Student: The target is a histidine phosphatase family protein from a Clostridiales bacterium: MDLVTMMKIYVMRHGTTVWNEKGITQGRTNNRLSKGGKALTEQCAKEFADKNIDIIFCSPLMRTVQTANIINKFHNVKIQKDDRLVEIDQGIFTGKKRSQLSAKELALKNSRSKDCKMESYQSVYNRIKDFLSWLKKQNYKSVLIVTHNCCASFLSNIINNLPVDFKNLDYLRNFDNAQIKCFEI

The starting design is a 64-residue minibinder: GLSPEEMDKILEAKRFAERKAAKSPKLARMYRRTERLLKRVGEPEAQEALMKLAKEILEHVDDG

This is the structural model for those sequences.
């Protein structure tokens, strides 16, 4: 008889980058943490130091790798990159300041237009769900996942069985930089 | 008047400011100002002020 064993999952959004501070859409650019972002992440790492984790999974992007490394100073566990955790591709809007977009451009961005080379929300949902299905088959007791706002939000939503709602900003983006939320699956 | 896209931009900014109001006094003030201006949305100067305010609010939205 299999005992019911819950896996503890900590989900973390990377620390702040200069592009976060300037309101510039990052997508899959390989930006690094800012000085303030490193300091914020170091404070969060101290607060997280007393938690037990078996492994860290992270997006391959540098801002998430840097965040994972800072957390790992207090845990010294394996960090494993997983491409399914990479941020939503923002296409031609990558590198653009959101406040400078025309209303028509913003509407195109929000619709995730393929003509603008943007990844759909459905695509992110599918790869995050696939990651979670894979993770459930592993024998970890607790894990930390270091990812991005959209991916972290979808992790939280799927774990909590929230109905899919790609028109709700709180569904799409509900993590602050360096924020850690705890779940069980 | 405001195009449907312009109104959507204003409403998106308003929802963002509302969500962040508890943690940001600046965004809380911008949210309340947006609400006041929307009561006058038929006026050209209110429409222009709404678009400027939406731009300011959206500078605080991060996307990564």
């Amino acid at each position: 008889m299999d005992l019911v064993t819950m896996m503890k999952i900590y989900v973390m959004r990377h620390g702040t980058t200069v592009w976060n501070e300037k309101g510039i859409t990052q997508g899959r650019t390989n930006n690094r943490l800012s000085k303030g972002g490193k300091a914020l992440t170091e404070q969060c790492a101290k607060e997280f130091a007393d938690k037990n984790i078996d492994i860290i999974f992270c997006s391959p992007l540098m801002r998430t790798v840097q965040t994972a490394n800072i957390i790992n100073k207090f845990h010294n566990v394996k960090i494993q990159k997983d491409d399914r955790l990479v941020e939503i591709d923002q296409g031609i809007f990558t590198g653009k300041k959101r406040s400078q977009l025309s209303a028509k451009e913003l509407a195109l961005k929000n619709s995730r237009s393929k003509d603008c080379k943007m990844e759909s929300y459905q695509s992110v949902y599918n790869r995050i769900k696939d990651f979670l299905s894979w993770l459930k088959k592993q024998n970890y007791k607790s894990v930390l996942i270091v990812t991005h706002n959209c991916c972290a939000s979808f992790l939280s939503n799927i774990i909590n069985n929230l109905p899919v709602d790609f028109k709700n900003l709180d569904y799409l983006r509900n993590f602050d930089n360096a924020q850690i939320k705890c779940f069980e699956i | 008047g405001l195009s449907p896209e312009e109104m959507d931009k204003i409403l998106e900014a308003k929802r963002f400011a509302e969500r962040k109001a508890a943690k940001s006094p600046k965004l809380a003030r911008m949210y309340r100002r947006t609400e006041r201006l929307l009561k006058r949305v038929g006026e050209p100067e209110a429409q222009e002020a709404l678009m400027k305010l939406a731009k300011e609010i959206l500078e605080h939205v991060d996307d990564g």

Where do they meet?

Tutor: The binder's first helix lies along target Ala103, Leu106 and Asn110 and reaches Asp170 and Asp176. Its third helix rests on target Ser99, and its acidic tail meets target Arg13, Arg98, Lys109 and Arg173. Every structure and change in binding here is computed, not measured.

Student: The first candidate changes binder Glu12 to Trp and Glu59 to Asp. Glu12 hydrogen-bonds to target Asn110, and Glu59 rests on Ser99. What happens?

Tutor: Predicted binding is about the same, so the starting design remains the current lead. The candidate has no reliable pose, leaving its contacts unknown.

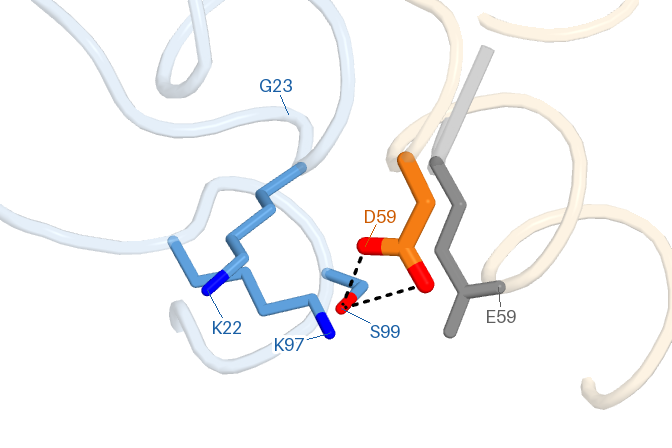
Glu59 to Asp near target Lys22, Gly23, Lys97 and Ser99, with the old side chain gray, the new one orange and target residues blue. Each close-up shows one of several predicted models, with close polar atoms joined by dashes; some don't hold up in repeat predictions, and the text doesn't count them.

Student: What about Lys9 to Gln with Lys14 to Ala? Lys9 lies against target Ala103 and Leu106 and hydrogen-bonds to the Leu101 backbone, while Lys14 has no consistent partner.

Tutor: The modelled interaction is about as strong as before, and neither is kept. The pose shifts: Gln9 touches target Leu106 and Ala107, bonding to the latter's backbone, and Ala14 has no partner either. Binder Glu5 and Glu12 lose contacts while Glu12 and Asp62 find new ones, so the changes may cancel.

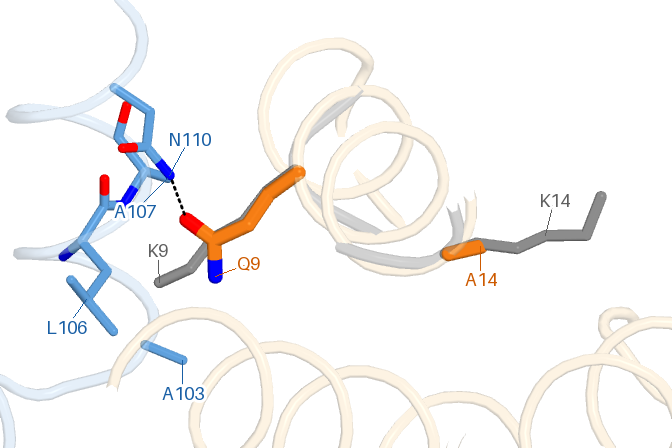
Lys9 to Gln and Lys14 to Ala near target Ala103, Leu106, Ala107 and Asn110, with the old binder laid onto the new pose.

Student: And Arg15 to Gln with Asp63 to Asn? Arg15 has no steady contact. Asp63 hydrogen-bonds to target Thr25 and forms salt bridges with Arg98, Lys109 and Arg173.

Tutor: That candidate is predicted to bind worse, and its placement is uncertain. Asn has Asp's size without its charge, so lost salt bridges are a plausible cause, though Arg15 changes too.

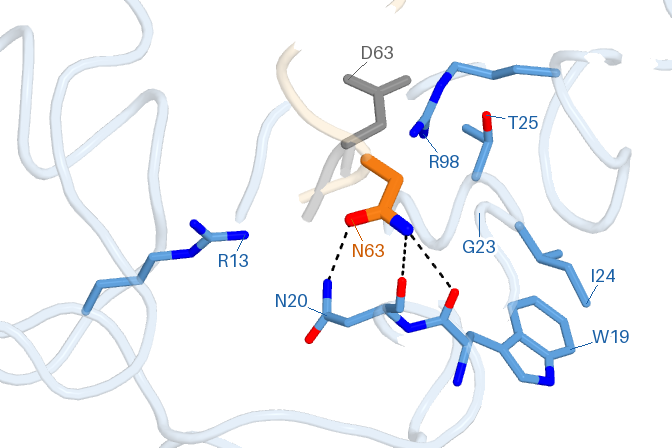
Asp63 to Asn near target Arg13, Asn20, Thr25 and Arg98.

Student: Suppose Lys9 to Gln comes alone, at that spot beside target Leu101, Ala103 and Leu106?

Tutor: Predicted binding hardly moves, and the current lead stays. Gln9 touches only target Leu106, and binder Glu12 loses its bond to Asn110, while binder Asp62 gains a backbone bond to Asn149. The lysine's charge appears dispensable.

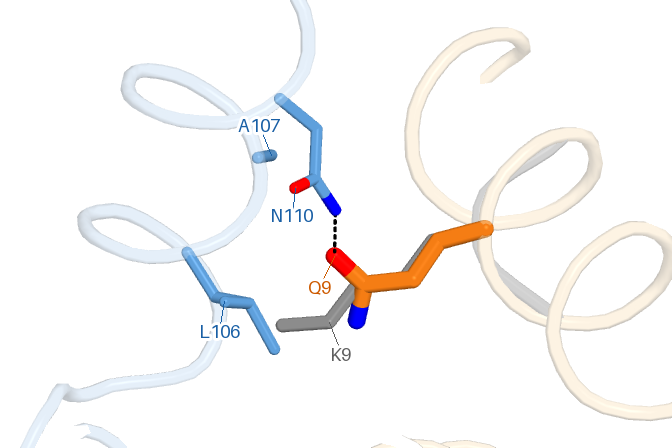
Lys9 to Gln near target Leu106, Ala107 and Asn110, with the old binder laid onto the new pose.

Student: How about Asp63 to Thr with Gly64 to Ser? Asp63 has those salt bridges, and Gly64's backbone hydrogen-bonds to target His14.

Tutor: This one is less likely to bind, by the model, and finds no dependable pose. Thr cannot form salt bridges, and Ser restricts the backbone more than Gly, so either could contribute.

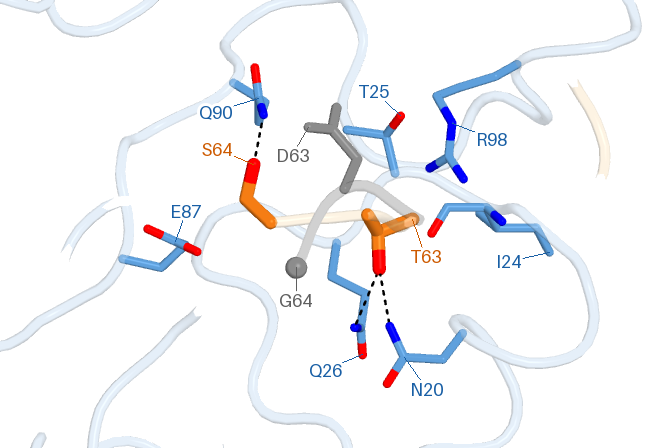
Asp63 to Thr and Gly64 to Ser near target Asn20, Thr25, Gln26 and Arg98.

Student: Take Glu6 to Phe with Asp62 to Glu. Glu6 sits against target Ala103, and Asp62 pairs with Arg13.

Tutor: The modelled interaction gets weaker, with no trustworthy pose to inspect. One substitution swaps an acid for a ring and the other lengthens an acid, and their effects can't be separated here.

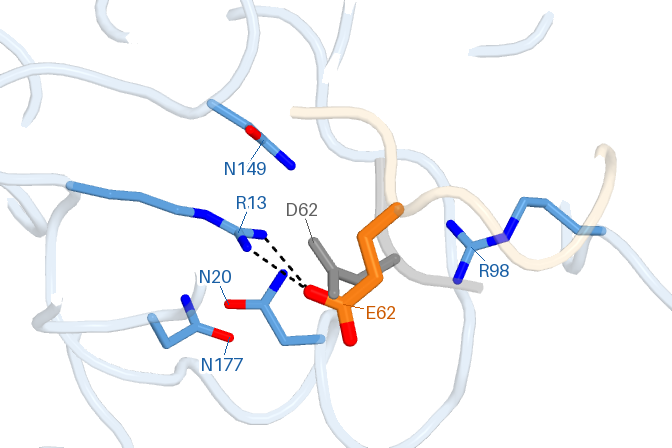
Asp62 to Glu near target Arg13, Asn20, Arg98 and Asn149.

Student: What of Leu58 to Phe with Glu59 to Lys? Both third-helix residues rest on target Ser99.

Tutor: The pair is predicted to bind better and becomes the current lead. Phe58 touches target Arg98, Ser99 and Leu106, whereas Lys59 only grazes Gly23 and Ser99. A broad ring can cover both a leucine and an arginine's stem, which may explain the gain, although the charge reversal at 59 could also matter.

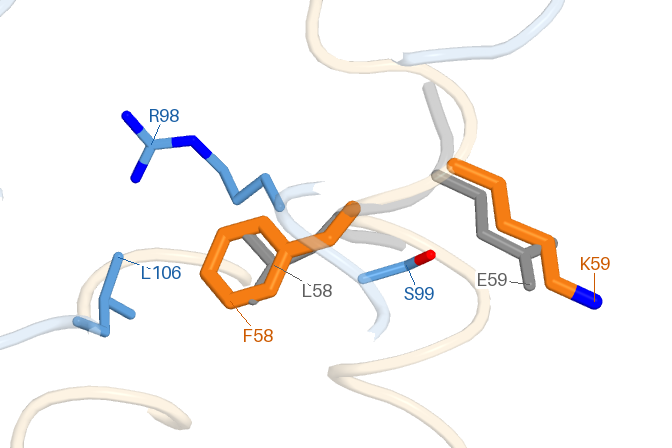
Leu58 to Phe and Glu59 to Lys near target Arg98, Ser99 and Leu106.

Student: On that design, what do Lys20 to Tyr and Lys23 to Pro do? Both binder lysines form salt bridges with target Asp176.

Tutor: They make it far less likely to bind, by the model, and the pose becomes unreliable. Both positive charges go, and proline tends to break a helix, so the damage could be electrostatic, structural or both.

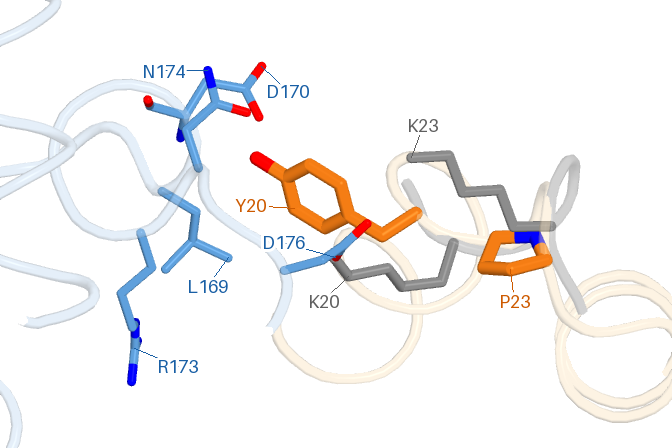
Lys20 to Tyr and Lys23 to Pro near target Asp170, Arg173 and Asp176, with the variant laid onto the earlier pose.

Student: Consider Val61 to Phe with Gly64 to Asp in the tail. Val61 touches target Arg98, and Gly64's backbone bonds to His14 and Gln26.

Tutor: The modelled interaction gets stronger, and both join the current lead. Phe61 lies against target Arg98 and Arg173. Asp64 forms a salt bridge with target Arg13 and hydrogen bonds with His14, Asn20 and the Asn149 backbone, though it comes close to the like-charged Glu87. Rings pack well against arginines and an acid suits a basic pocket, so either or both may help.

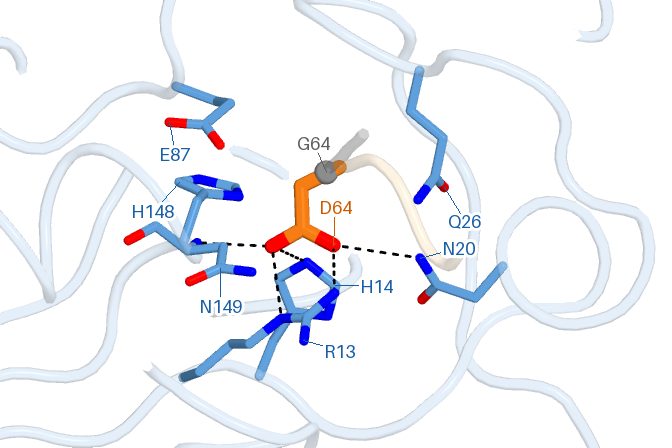
Gly64 to Asp near target Arg13, His14, Asn20, Glu87 and Asn149.

Student: What if Lys55 to Phe comes with Phe58 to Leu? Lys55 rests on target Ser99, and Phe58 spans Arg98, Ser99 and Leu106.

Tutor: Predicted binding is much worse, with no settled pose. That fits the ring at 58 being useful, but the bulky residue at 55 could also be responsible.

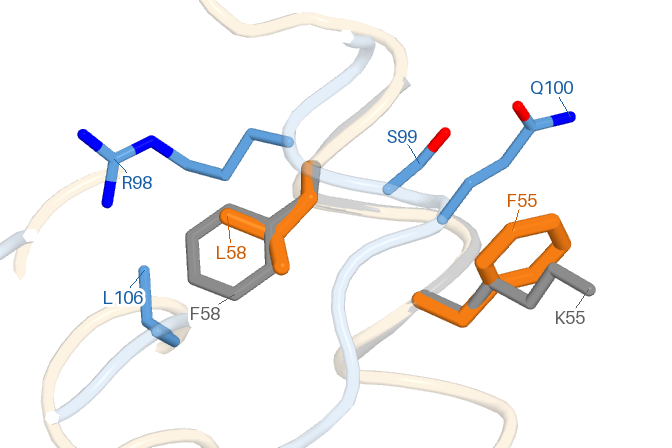
Lys55 to Phe and Phe58 to Leu near target Arg98, Ser99 and Leu106, with the variant laid onto the earlier pose.

Student: And Asp62 to Glu by itself? Asp62 now holds target Arg13 through both a salt bridge and a backbone hydrogen bond.

Tutor: The modelled interaction gets far weaker, and the binder can't be placed reliably. The charge is unchanged, so the extra methylene probably spoils the tail's fit.

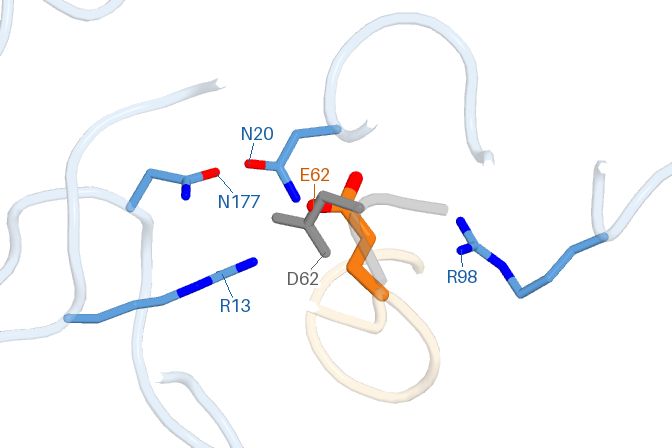
Asp62 to Glu near target Arg13, Asn20, Arg98 and Asn177.

Student: What about Asp63 to Thr alone? Besides its salt bridges and its bond to target Thr25, Asp63 now makes backbone bonds to Asn20 and Gln26.

Tutor: By the model, it is far less likely to bind, and no clear pose emerges. This isolates position 63, where a neutral, branched side chain presumably can't replace an acid among the target's positive charges.

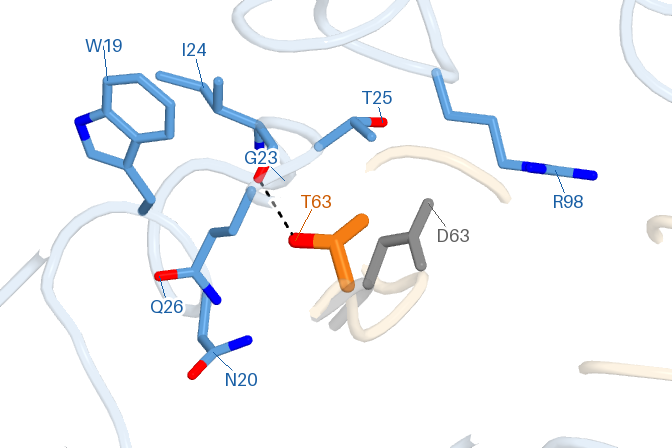
Asp63 to Thr near target Asn20, Thr25, Gln26 and Arg98.

Student: How do Glu6 to Asp and Glu12 to Asp fare? Glu6 touches target Ala103. Glu12 now pairs with Arg98, hydrogen-bonds to Asn110 and lies against Leu169.

Tutor: Together they are predicted to bind much worse. Asp6 scarcely reaches target Ala103, and Asp12 keeps only the Asn110 bond. Both retain their charge, so lost reach is a likely cause, perhaps along with Asp's poorer fit in a helix.

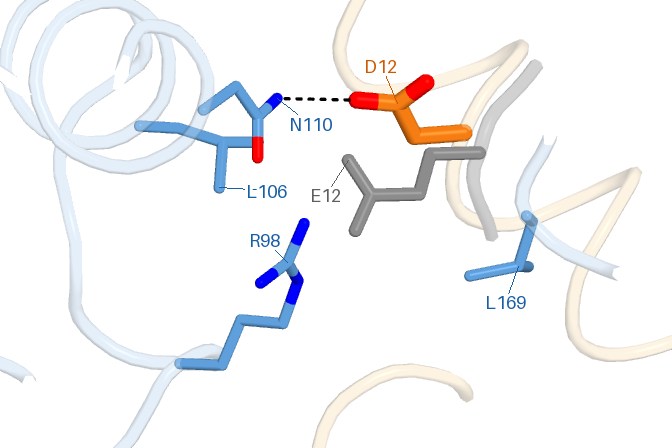
Glu12 to Asp near target Arg98, Leu106, Asn110 and Leu169.

Student: And Lys9 to Met? The lysine still bonds to the target's Leu101 backbone and lies against Ala103 and Leu106.

Tutor: The modelled interaction gets far stronger, making this the current lead. Met9 gives up the hydrogen bond but keeps both nonpolar neighbours. Since polar Gln made little difference earlier, the gain probably comes from hydrophobic character more than from losing the charge. Elsewhere, binder Arg15 moves from target Leu169 to Asp170, and binder Asp62 loses its Arg13 salt bridge.

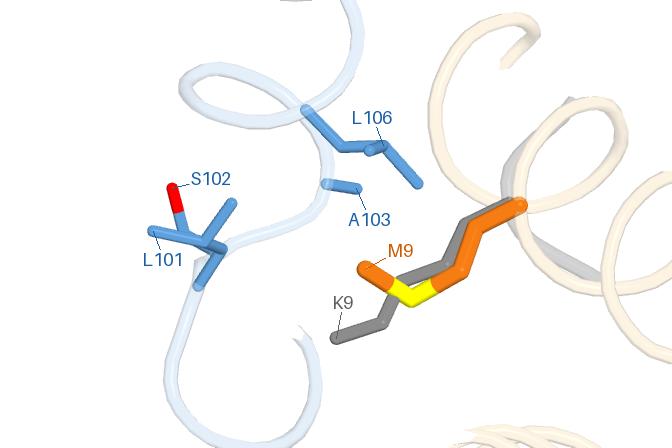
Lys9 to Met near target Leu101, Ser102, Ala103 and Leu106.

Student: What about Asp62 to Glu with Asp63 to Glu? Here Asp62's backbone bonds to target Arg13 and Asn20, while Asp63 touches Arg173 and makes a backbone bond to Asn149.

Tutor: This candidate is predicted to bind far worse. Yet Glu62 forms a salt bridge with target Arg13, and Glu63 with Arg98 and Lys109, so added contacts are no guarantee. Glu62 also approaches the like-charged target Asp176, and binder Arg15 loses Asp170. A poorer fit for the longer acid at 62 would agree with its result alone.

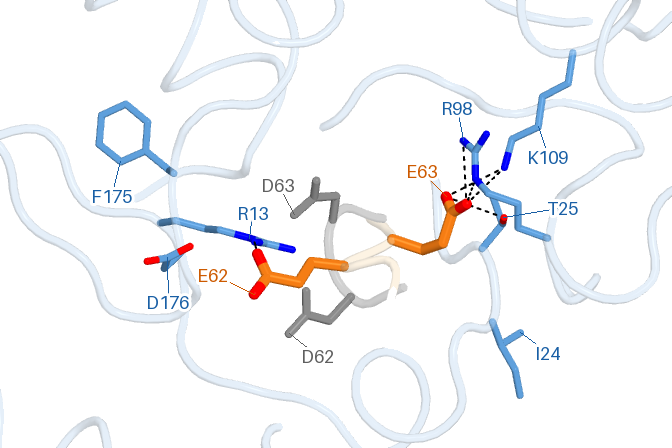
Asp62 to Glu and Asp63 to Glu near target Arg13, Thr25, Arg98, Lys109 and Asp176.

Student: Then Lys55 to Tyr with Asp64 to Tyr? In the current lead, Lys55 only brushes target Ser99 and Leu101, and Asp64 makes faint contact with Arg13, Asn20 and nearby residues.

Tutor: It is much less likely to bind, by the model, and its pose is unresolved. Light contact need not mean room for a ring. Crowding at either position is possible, as is a cost from losing the tail's acid.

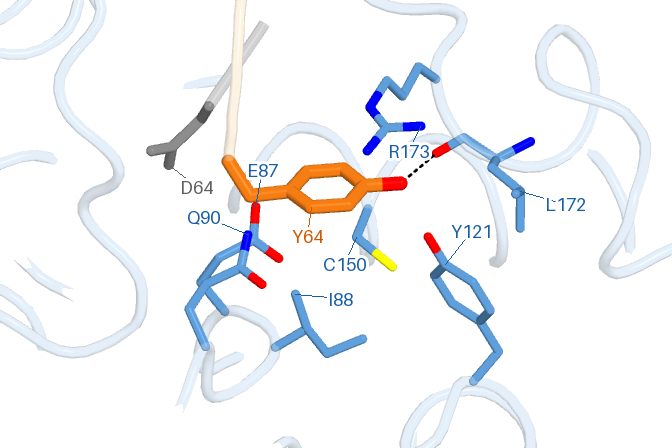
Asp64 to Tyr near target Glu87, Gln90, Tyr121 and Arg173.

Student: And Glu6 to Lys, where the glutamate rests on target Ala103?

Tutor: Predicted binding is far worse. Lys6 hardly touches Ala103, and the binder's tail rearranges, with Asp62 and Asp63 trading other contacts for salt bridges. The contacts don't explain so large a drop, though repulsion from target Lys104 is conceivable.

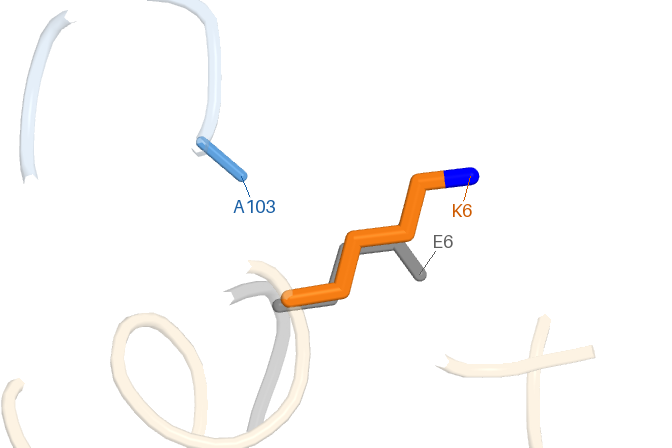
Glu6 to Lys beside target Ala103.

Student: Which design comes out best overall?

Tutor: The one carrying Lys9 to Met, Leu58 to Phe, Glu59 to Lys, Val61 to Phe and Gly64 to Asp. It is predicted to bind far better than the start, with a confidently modelled interface: GLSPEEMDMILEAKRFAERKAAKSPKLARMYRRTERLLKRVGEPEAQEALMKLAKEIFKHFDDD

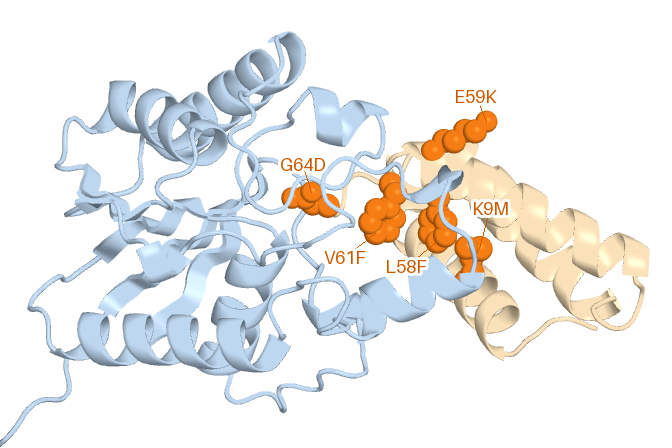
The whole final complex, with the target pale blue, the binder pale orange and side chains that differ from the start as orange spheres.

Student: So what does this target want from a binder?

Tutor: The predictions favor a hydrophobic side chain, Met, at binder position 9 against target Ala103 and Leu106. They also favor Phe at 58 and 61, around target Arg98, though each arrives with another substitution.

In the tail, they favor Asp at 62 and 63, facing the target's basic pocket. Asp64 is less certain, since its contacts fade in the final design. Along the binder's first helix, they support keeping Glu6, Glu12 for target Arg98, Asn110 and Arg173, and positive residues at 15, 19, 20 and 23 opposite target Asp170 and Asp176. Of those, only Glu6 is changed alone.

The clearest things to avoid are Lys at 6, Glu at 62 and Thr at 63. Paired substitutions also caution against shortening the first helix's acids, proline at 23, and rings at 55 or 64. Even when charge is preserved, the predictions favor a side chain of the length that fits.